Q: The target is Helix-turn-helix type 11 domain-containing protein, from Thermodesulfobacteriota.
Target sequence: MARKRSRPITKEDVKFVFENYLNMSAAEIAEKLGISKFQVMKIVTELRKRGVNIPKKVGKRENPIDAFVKELKEAGKV
Starting antibody, heavy and light variable domains: VH: EVQLVQSGAEVKKPGASVKVSCKASGYDDDSGYTHWVRQAPGQGLEWMGRIDLEDGDTNYAQKFQGRVTMTRDTSISTAYMELSRLRSDDTAVYYCARGGLSYWGQGTLVTVSS VL: QSVLTQPPSVSEAPRQRVTISCSGSSSNSGRYIIHWYQQLPGKAPKLLIYYNSRRAAGVSDRFSGSKSGTSASLAISGLQSEDEADYYCAADPILRPGTVFGGGTKLTVL

This is the structural model for those sequences.
Amino acid sequence: MARKRSRPITKEDVKFVFENYLNMSAAEIAEKLGISKFQVMKIVTELRKRGVNIPKKVGKRENPIDAFVKELKEAGKV
Amino acid sequence: EVQLVQSGAEVKKPGASVKVSCKASGYDDDSGYTHWVRQAPGQGLEWMGRIDLEDGDTNYAQKFQGRVTMTRDTSISTAYMELSRLRSDDTAVYYCARGGLSYWGQGTLVTVSS
Amino acid sequence: QSVLTQPPSVSEAPRQRVTISCSGSSSNSGRYIIHWYQQLPGKAPKLLIYYNSRRAAGVSDRFSGSKSGTSASLAISGLQSEDEADYYCAADPILRPGTVFGGGTKLTVL
């Protein structure tokens, strides 16, 4: 009976995630690093919380601020 | 063991479309990217684009924007690449790849001739 | 905009060492991650090196990759006849989607 164990995240793991995030899926990054997909997404979340500007992966996904501004315009409030 | 098995070779006339399939076996994670890369006879590798198998989102190389469509059917672990308005310089072997371009299919020869 | 330039061919004797260069030309000194692929005649490409210098699983330590500035190199030591292949570098821009392949280098072991 073998259980995968999460290992401690290193600075090198964080750098790998940061540099590859837009060209590898979280699952692919997880496979290359030997960590979980959850850990990859947590690294991305923690980087964003600290002000690191990581663009969204999906190219046509609407910016939340733009979406909100559009709603204001459609309602006639701006 | 992960295998990517592609559909068979095709012969097409200029102006037609081709749709190549890429079926994964021994691989049960649908959350990665499938990439498509082609290689004209005697030429180098050319990245065409990728599809996120989890949500179907795509990113295409600008050269193919407007002519290529990538789709997937997760119920049968299969990704598709369709190239329209074919011309003779689209003659190539078309590869699918997964795992950050780590696992490659066997290639599908598409011949476009008059 | 960047084009990855590789020499079209290189040759070297058995048991010797060869390097294959990959240089990017960019109007911005954009940052890139470099990967290397081997393609044997009639076969699909095989990943050798990813993330500039990490060897893929099962790849001999005779293969090594390095990157400095806008240039990257694949080195193959202890050359064997089975190393005759085409070799491609590929670049992934940091914080941008897309992949670009170099033009490829044909290695001949004489």
Each chain is numbered sequentially from its first residue. The structures and outcomes discussed here are all computed, not measured by experiment. The first mutant has a single replacement in CDR-H3, heavy G to M at position 99. How does it fare?

A: It is predicted to destabilize the complex, so the starting antibody remains the working design. Heavy G99 only grazes target E28 and K32, and the model finds no dependable placement for M99. A long side chain where there was none may be hard to fit here, but the contacts cannot confirm that.

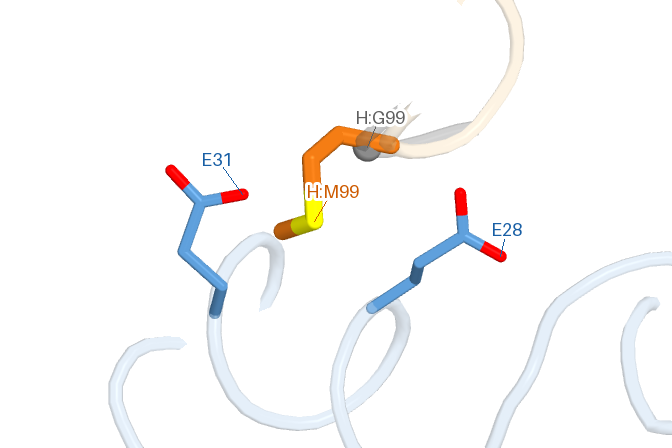
Heavy G99M in close-up, with the old side chain gray, the new one orange and target residues E28 and E31 blue. In every panel, a dashed line is a polar contact in that particular model; a bond that most other predictions lack is treated as absent in the text.

Q: Next come two replacements in CDR-L3: light D to E at position 92 and light I to P at position 94.

A: Predicted affinity decreases, and neither is kept. In the working design, light D92 packs against target N23 and light I94 against target E19. Neither new residue is placed reliably. Proline restricts the backbone, which may disturb this loop, but the pair was tested together and the blame cannot be divided.

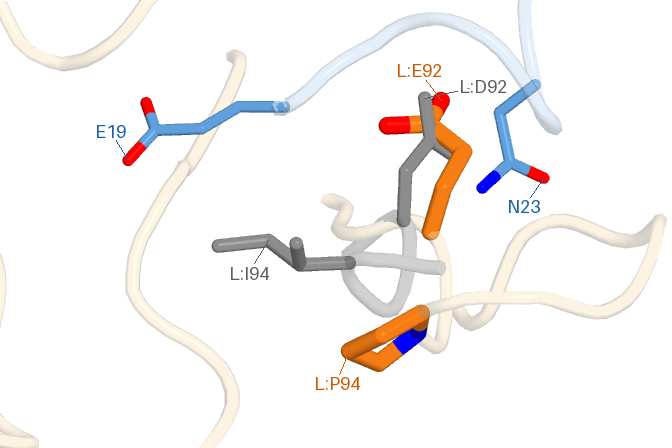
Light D92E and I94P laid onto the earlier design's pose, with target residues E19 and N23.

Q: What about heavy Y to N at position 33, in CDR-H1, together with heavy R to F at position 50, in CDR-H2?

A: The modelled interface deteriorates, and the working design is unchanged. Heavy Y33 packs on target N23, M24 and S25, while its backbone hydrogen-bonds to E28. The side chain of heavy R50 hydrogen-bonds to the backbone of target L22. Neither replacement gets a trustworthy position. Asparagine lacks tyrosine's aromatic ring, a plausible handicap, though this mutant cannot separate the two effects.

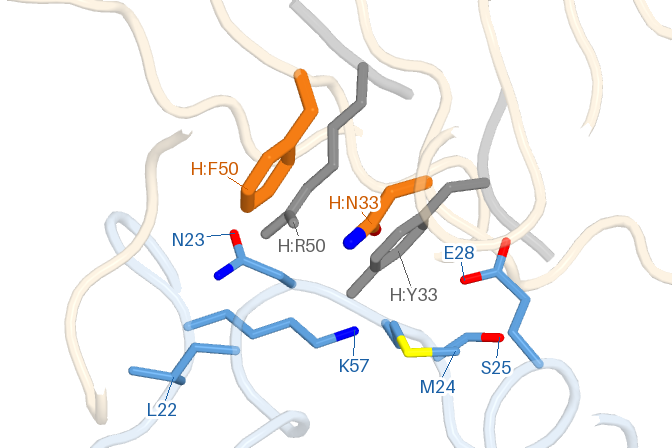
Heavy Y33N and R50F, with target residues L22, N23, M24, S25, E28 and K57.

Q: Now heavy S to E at position 102, in CDR-H3, with light Y to N at position 51, in CDR-L2.

A: This mutant is predicted to stabilize the complex, and both replacements enter the working design. Heavy S102 hydrogen-bonds to target K32; E102 forms a salt bridge with it, a sensible match of opposite charges. Light N51 keeps tyrosine's packing on F16 and its hydrogen bond to E19, but no longer packs on E19.

Other contacts shift too. The backbones of heavy S31 and G99 now hydrogen-bond to target S25 and E28, and the heavy H35 side chain to the backbone of N23. Light D92, P93 and L95 each lose a contact. The gain belongs to the pair, not demonstrably to either member.

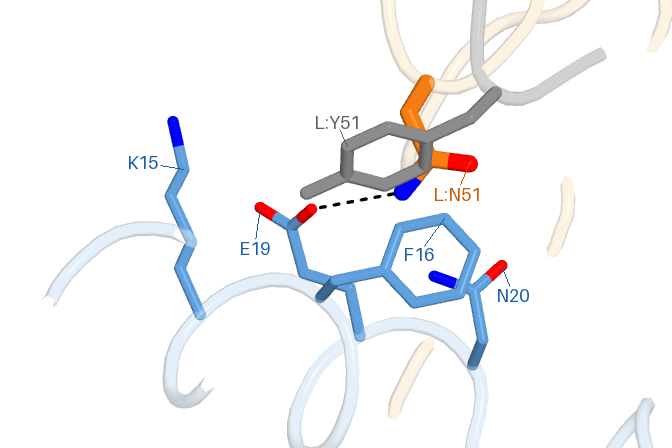
Light Y51N, with target residues K15, F16, E19 and N20.

Q: Heavy D to E at position 29, in CDR-H1?

A: Predicted affinity is essentially unchanged, and the replacement is not adopted. Neither side chain holds a steady target contact, and both are acidic, so a neutral result is unsurprising. The model does lose a salt bridge between light R54 and target E12, without a clear change in outcome.

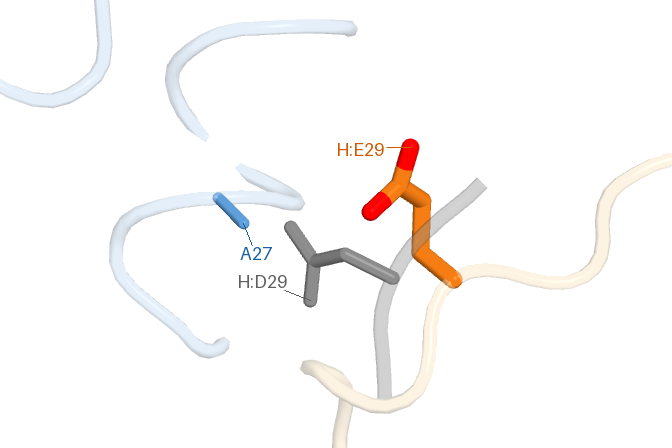
Heavy D29E, with target residue A27.

Q: Then light I to L at position 33, in CDR-L1, and light Y to K at position 50, in the framework beside CDR-L2.

A: This pair is predicted to destabilize the complex, so the working design stands. Light I33 packs on target E19, and light Y50 on F16 and K32. Neither new side chain is placed with confidence. Lysine would bring positive charge towards K32 in place of an aromatic ring, a possible reason, but leucine's share is unknown.

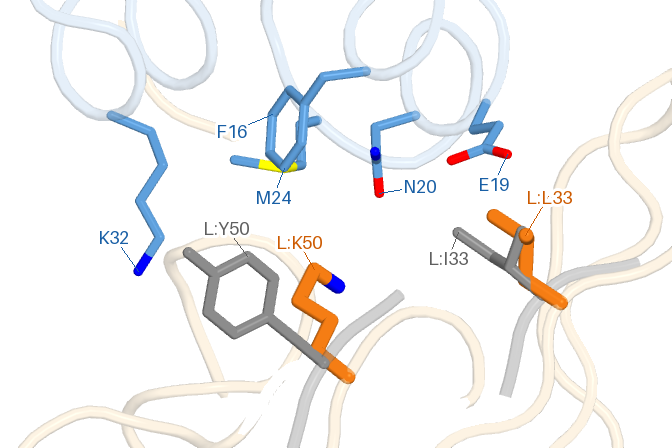
Light Y50K and I33L, with target residues F16, E19, N20, M24 and K32.

Q: Heavy Y to A at position 33, this time alone?

A: The modelled interface deteriorates sharply, and tyrosine stays. In the working design, Y33 packs on target N23, M24 and S25, hydrogen-bonds to K57, and makes its backbone hydrogen bond to E28. A33 has no reliable pose. Alanine has neither ring nor hydroxyl, so it probably cannot replace the side chain's contacts.

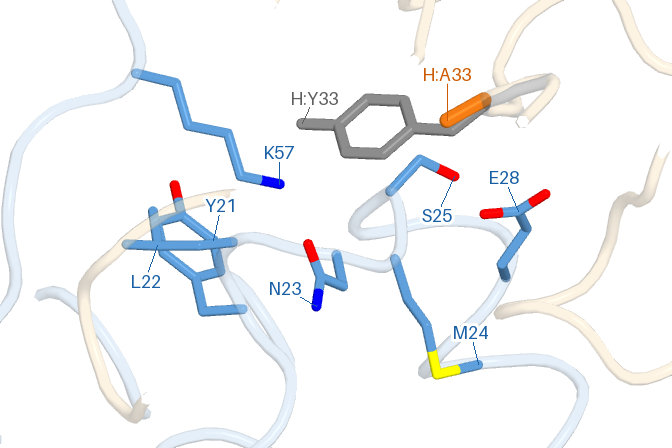
Heavy Y33A laid onto the earlier design's pose, with target residues Y21, L22, N23, M24, S25, E28 and K57.

Q: Two more in CDR-L3: light R to H at position 96 and light T to N at position 99.

A: The predicted stability of the complex hardly moves, and neither replacement is carried forward. Position 96 only brushes target L22 and position 99 only brushes N23, before and after. Light Y50 loses its packing on F16 and K32, and light N51 its packing on F16, so the contacts do not explain why the result is neutral.

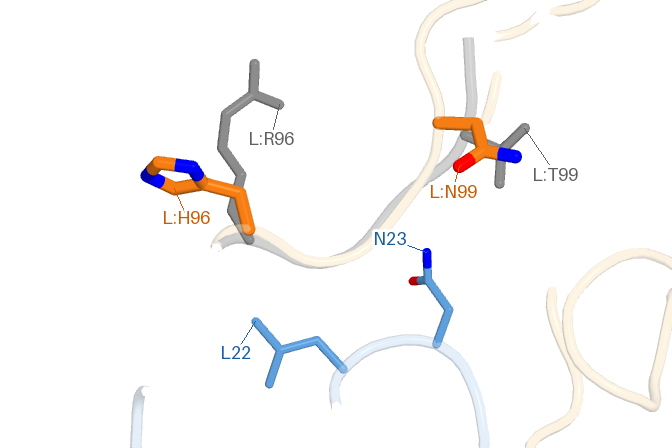
Light R96H and T99N, with target residues L22 and N23.

Q: Heavy D to W at position 55, in CDR-H2?

A: Predicted affinity decreases, and D55 is retained. Aspartate lies lightly against target G59 and K60, whereas W55 packs on R61. Elsewhere, heavy H35 loses its hydrogen bond to the N23 backbone and light R54 its salt bridge with E12, although heavy R50 and light P93 gain hydrogen bonds. Giving up a negative charge beside a basic stretch may cost more than the new packing returns.

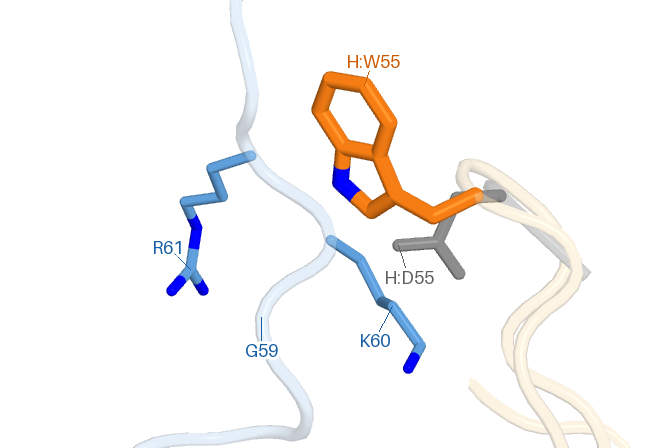
Heavy D55W, with target residues G59, K60 and R61.

Q: Heavy Y to I at position 33, combined with light G to D at position 98, in CDR-L3?

A: This mutant is predicted to destabilize the complex; neither replacement is kept. Heavy Y33 has the contacts already described, and the backbone of light G98 hydrogen-bonds to target N23. Both new residues lack a dependable pose. Isoleucine is greasy but cannot form tyrosine's side-chain hydrogen bond to K57, which may contribute. The effect of D98 is not isolated.

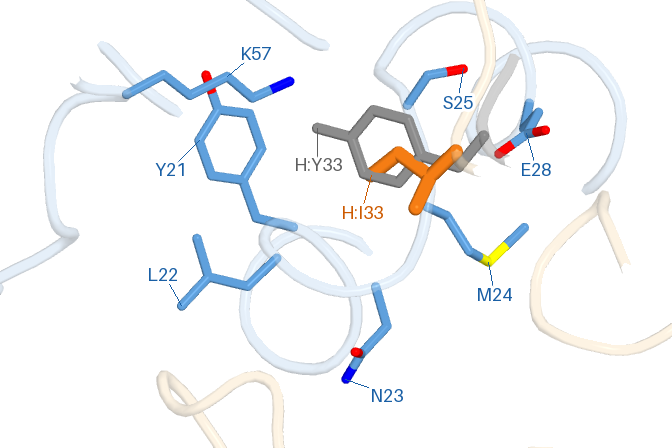
Heavy Y33I, with target residues Y21, L22, N23, M24, S25, E28 and K57.

Q: And heavy Y to N at position 33 on its own?

A: The modelled interface is much worse, so Y33 remains. N33 is not placed confidently against the N23 to S25 loop, E28 or K57. Asparagine is polar but has no aromatic ring, so polarity alone seems insufficient here.

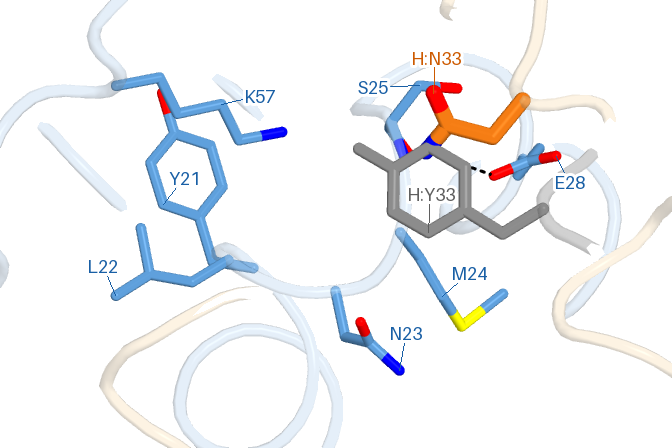
Heavy Y33N, with target residues Y21, L22, N23, M24, S25, E28 and K57.

Q: Light Y to F at position 50 removes only a hydroxyl. What happens?

A: It is still predicted to destabilize the complex, and the working design keeps tyrosine. F50 packs on target F16 and K32 just as Y50 does, so the local contacts do not explain the loss. Farther off, light R54 loses its salt bridge with E12, and light L95 moves its packing from P55 to F18. The missing salt bridge may matter, but that is uncertain.

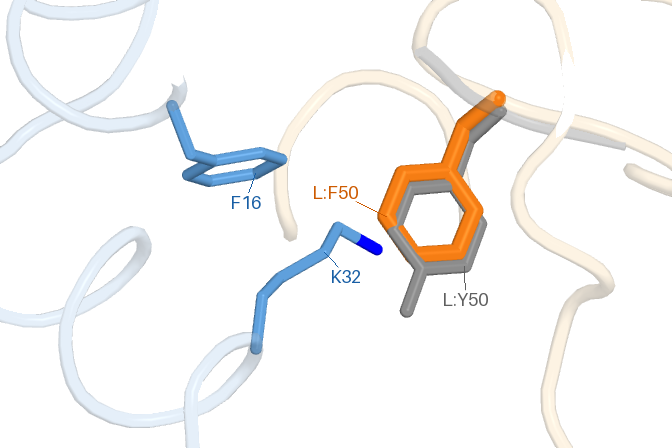
Light Y50F, with the old binder laid onto the new pose and target residues F16 and K32.

Q: Heavy G to K at position 32, in CDR-H1, with light G to Q at position 98?

A: Predicted affinity decreases strongly, and both glycines stay. Heavy G32 sits lightly against target S25 and E28, and light G98 offers its backbone to N23. Neither replacement has a reliable pose. Both add long side chains where there were none, so crowding is possible, but the two effects cannot be separated.

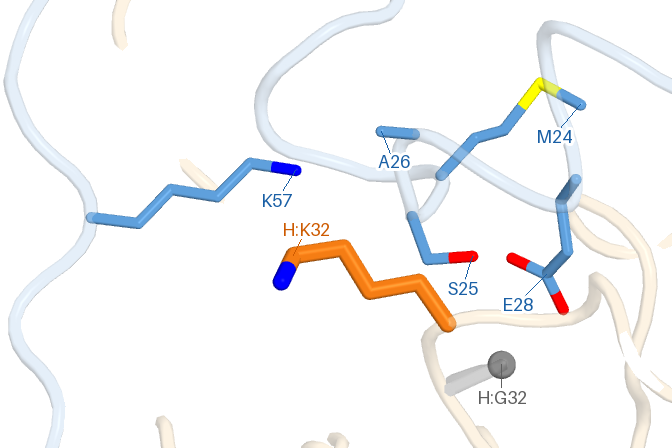
Heavy G32K laid onto the earlier design's pose, with target residues M24, S25, A26, E28 and K57.

Q: Heavy G to M at position 99 returns, now alongside heavy E102 and light N51. Does the background matter?

A: Apparently so: the modelled interface improves, and M99 joins the working design. It keeps glycine's backbone hydrogen bond to target E28 and adds side-chain packing on E28 and K32. Methionine's flexible, nonpolar chain plausibly covers surface that glycine leaves bare. The same replacement fared worse in the starting antibody, so its benefit depends on context.

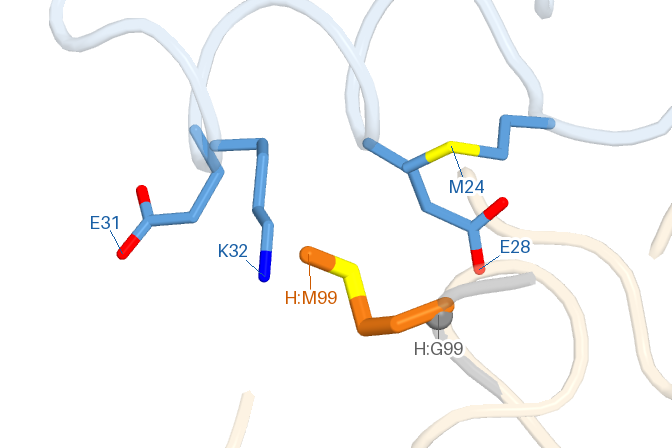
Heavy G99M, with target residues M24, E28, E31 and K32.

Q: Heavy R to F at position 50 also returns, this time without a change at heavy Y33.

A: Predicted affinity increases, and F50 is carried forward. R50 no longer has its hydrogen bond to L22 in this working design and merely touches that residue; F50 lightly touches L22 and N23. Heavy D57 also gains packing on G59, and light R54 a hydrogen bond to the E12 backbone. A nonpolar ring may suit the spot beside L22, but such slight contacts explain the gain only partly.

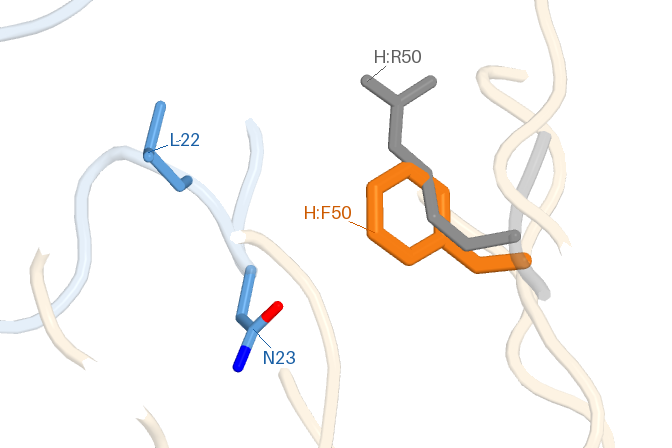
Heavy R50F, with target residues L22 and N23.

Q: Heavy Y to R at position 33?

A: This mutant is predicted to destabilize the complex, and Y33 stays. R33 has a confident pose: it packs on target M24 and S25, hydrogen-bonds to the backbones of Y21, L22 and M24, and keeps the backbone bond to E28. But it loses the packing on N23 and the hydrogen bond to K57, and places like charge near that lysine. That repulsion may outweigh the added hydrogen bonds.

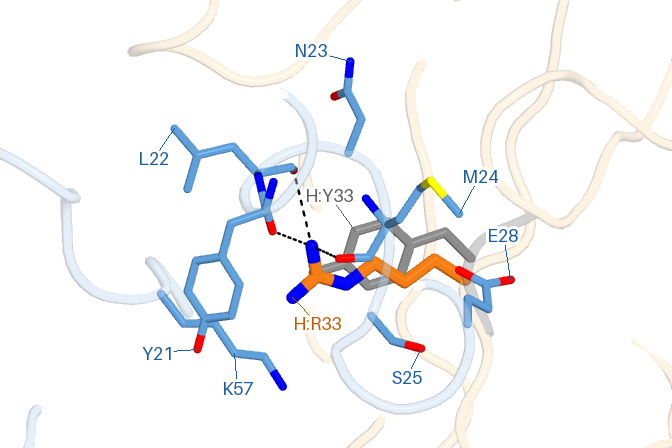
Heavy Y33R, with target residues Y21, L22, N23, M24, S25, E28 and K57.

Q: Which design is best overall?

A: It is the one carrying heavy R50F, G99M and S102E with light Y51N, and it is predicted to be far more stable in complex than the starting antibody.
Final heavy and light variable domains: VH: EVQLVQSGAEVKKPGASVKVSCKASGYDDDSGYTHWVRQAPGQGLEWMGFIDLEDGDTNYAQKFQGRVTMTRDTSISTAYMELSRLRSDDTAVYYCARMGLEYWGQGTLVTVSS VL: QSVLTQPPSVSEAPRQRVTISCSGSSSNSGRYIIHWYQQLPGKAPKLLIYNNSRRAAGVSDRFSGSKSGTSASLAISGLQSEDEADYYCAADPILRPGTVFGGGTKLTVL

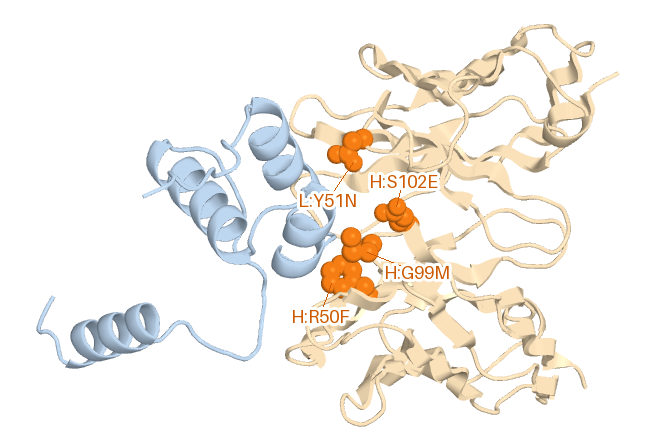
The whole final complex, target pale blue and binder pale orange, with side chains that differ from the start as orange spheres.

Q: What does this target want from a binder?

A: The predictions favor an aromatic, hydrogen-bonding side chain at heavy 33, against the N23 to S25 loop and K57. Every replacement tried there, whether small, polar, greasy or charged, fares worse, though two were tested alongside other changes.

In CDR-H3, they favor acid at heavy 102 facing K32, and a flexible nonpolar chain at heavy 99 once E102 and light N51 are present. Heavy R98 also pairs with E28 in the final model. At heavy 50, phenylalanine helps only while Y33 is intact, as far as these mutants show.

On the light chain, tyrosine is favored at 50, over F16 and K32, and a small polar residue is accepted at 51, near E19. R54 pairs with E12, while I33 and I94 supply nonpolar packing around E19.

It seems wise to avoid a bulky neutral residue at heavy 55, near K60, and extra positive charge near K32 or K57. Glycine looks safest at heavy 32 and light 98, and D92 and I94 are best left alone, but those cautions rest on combined replacements.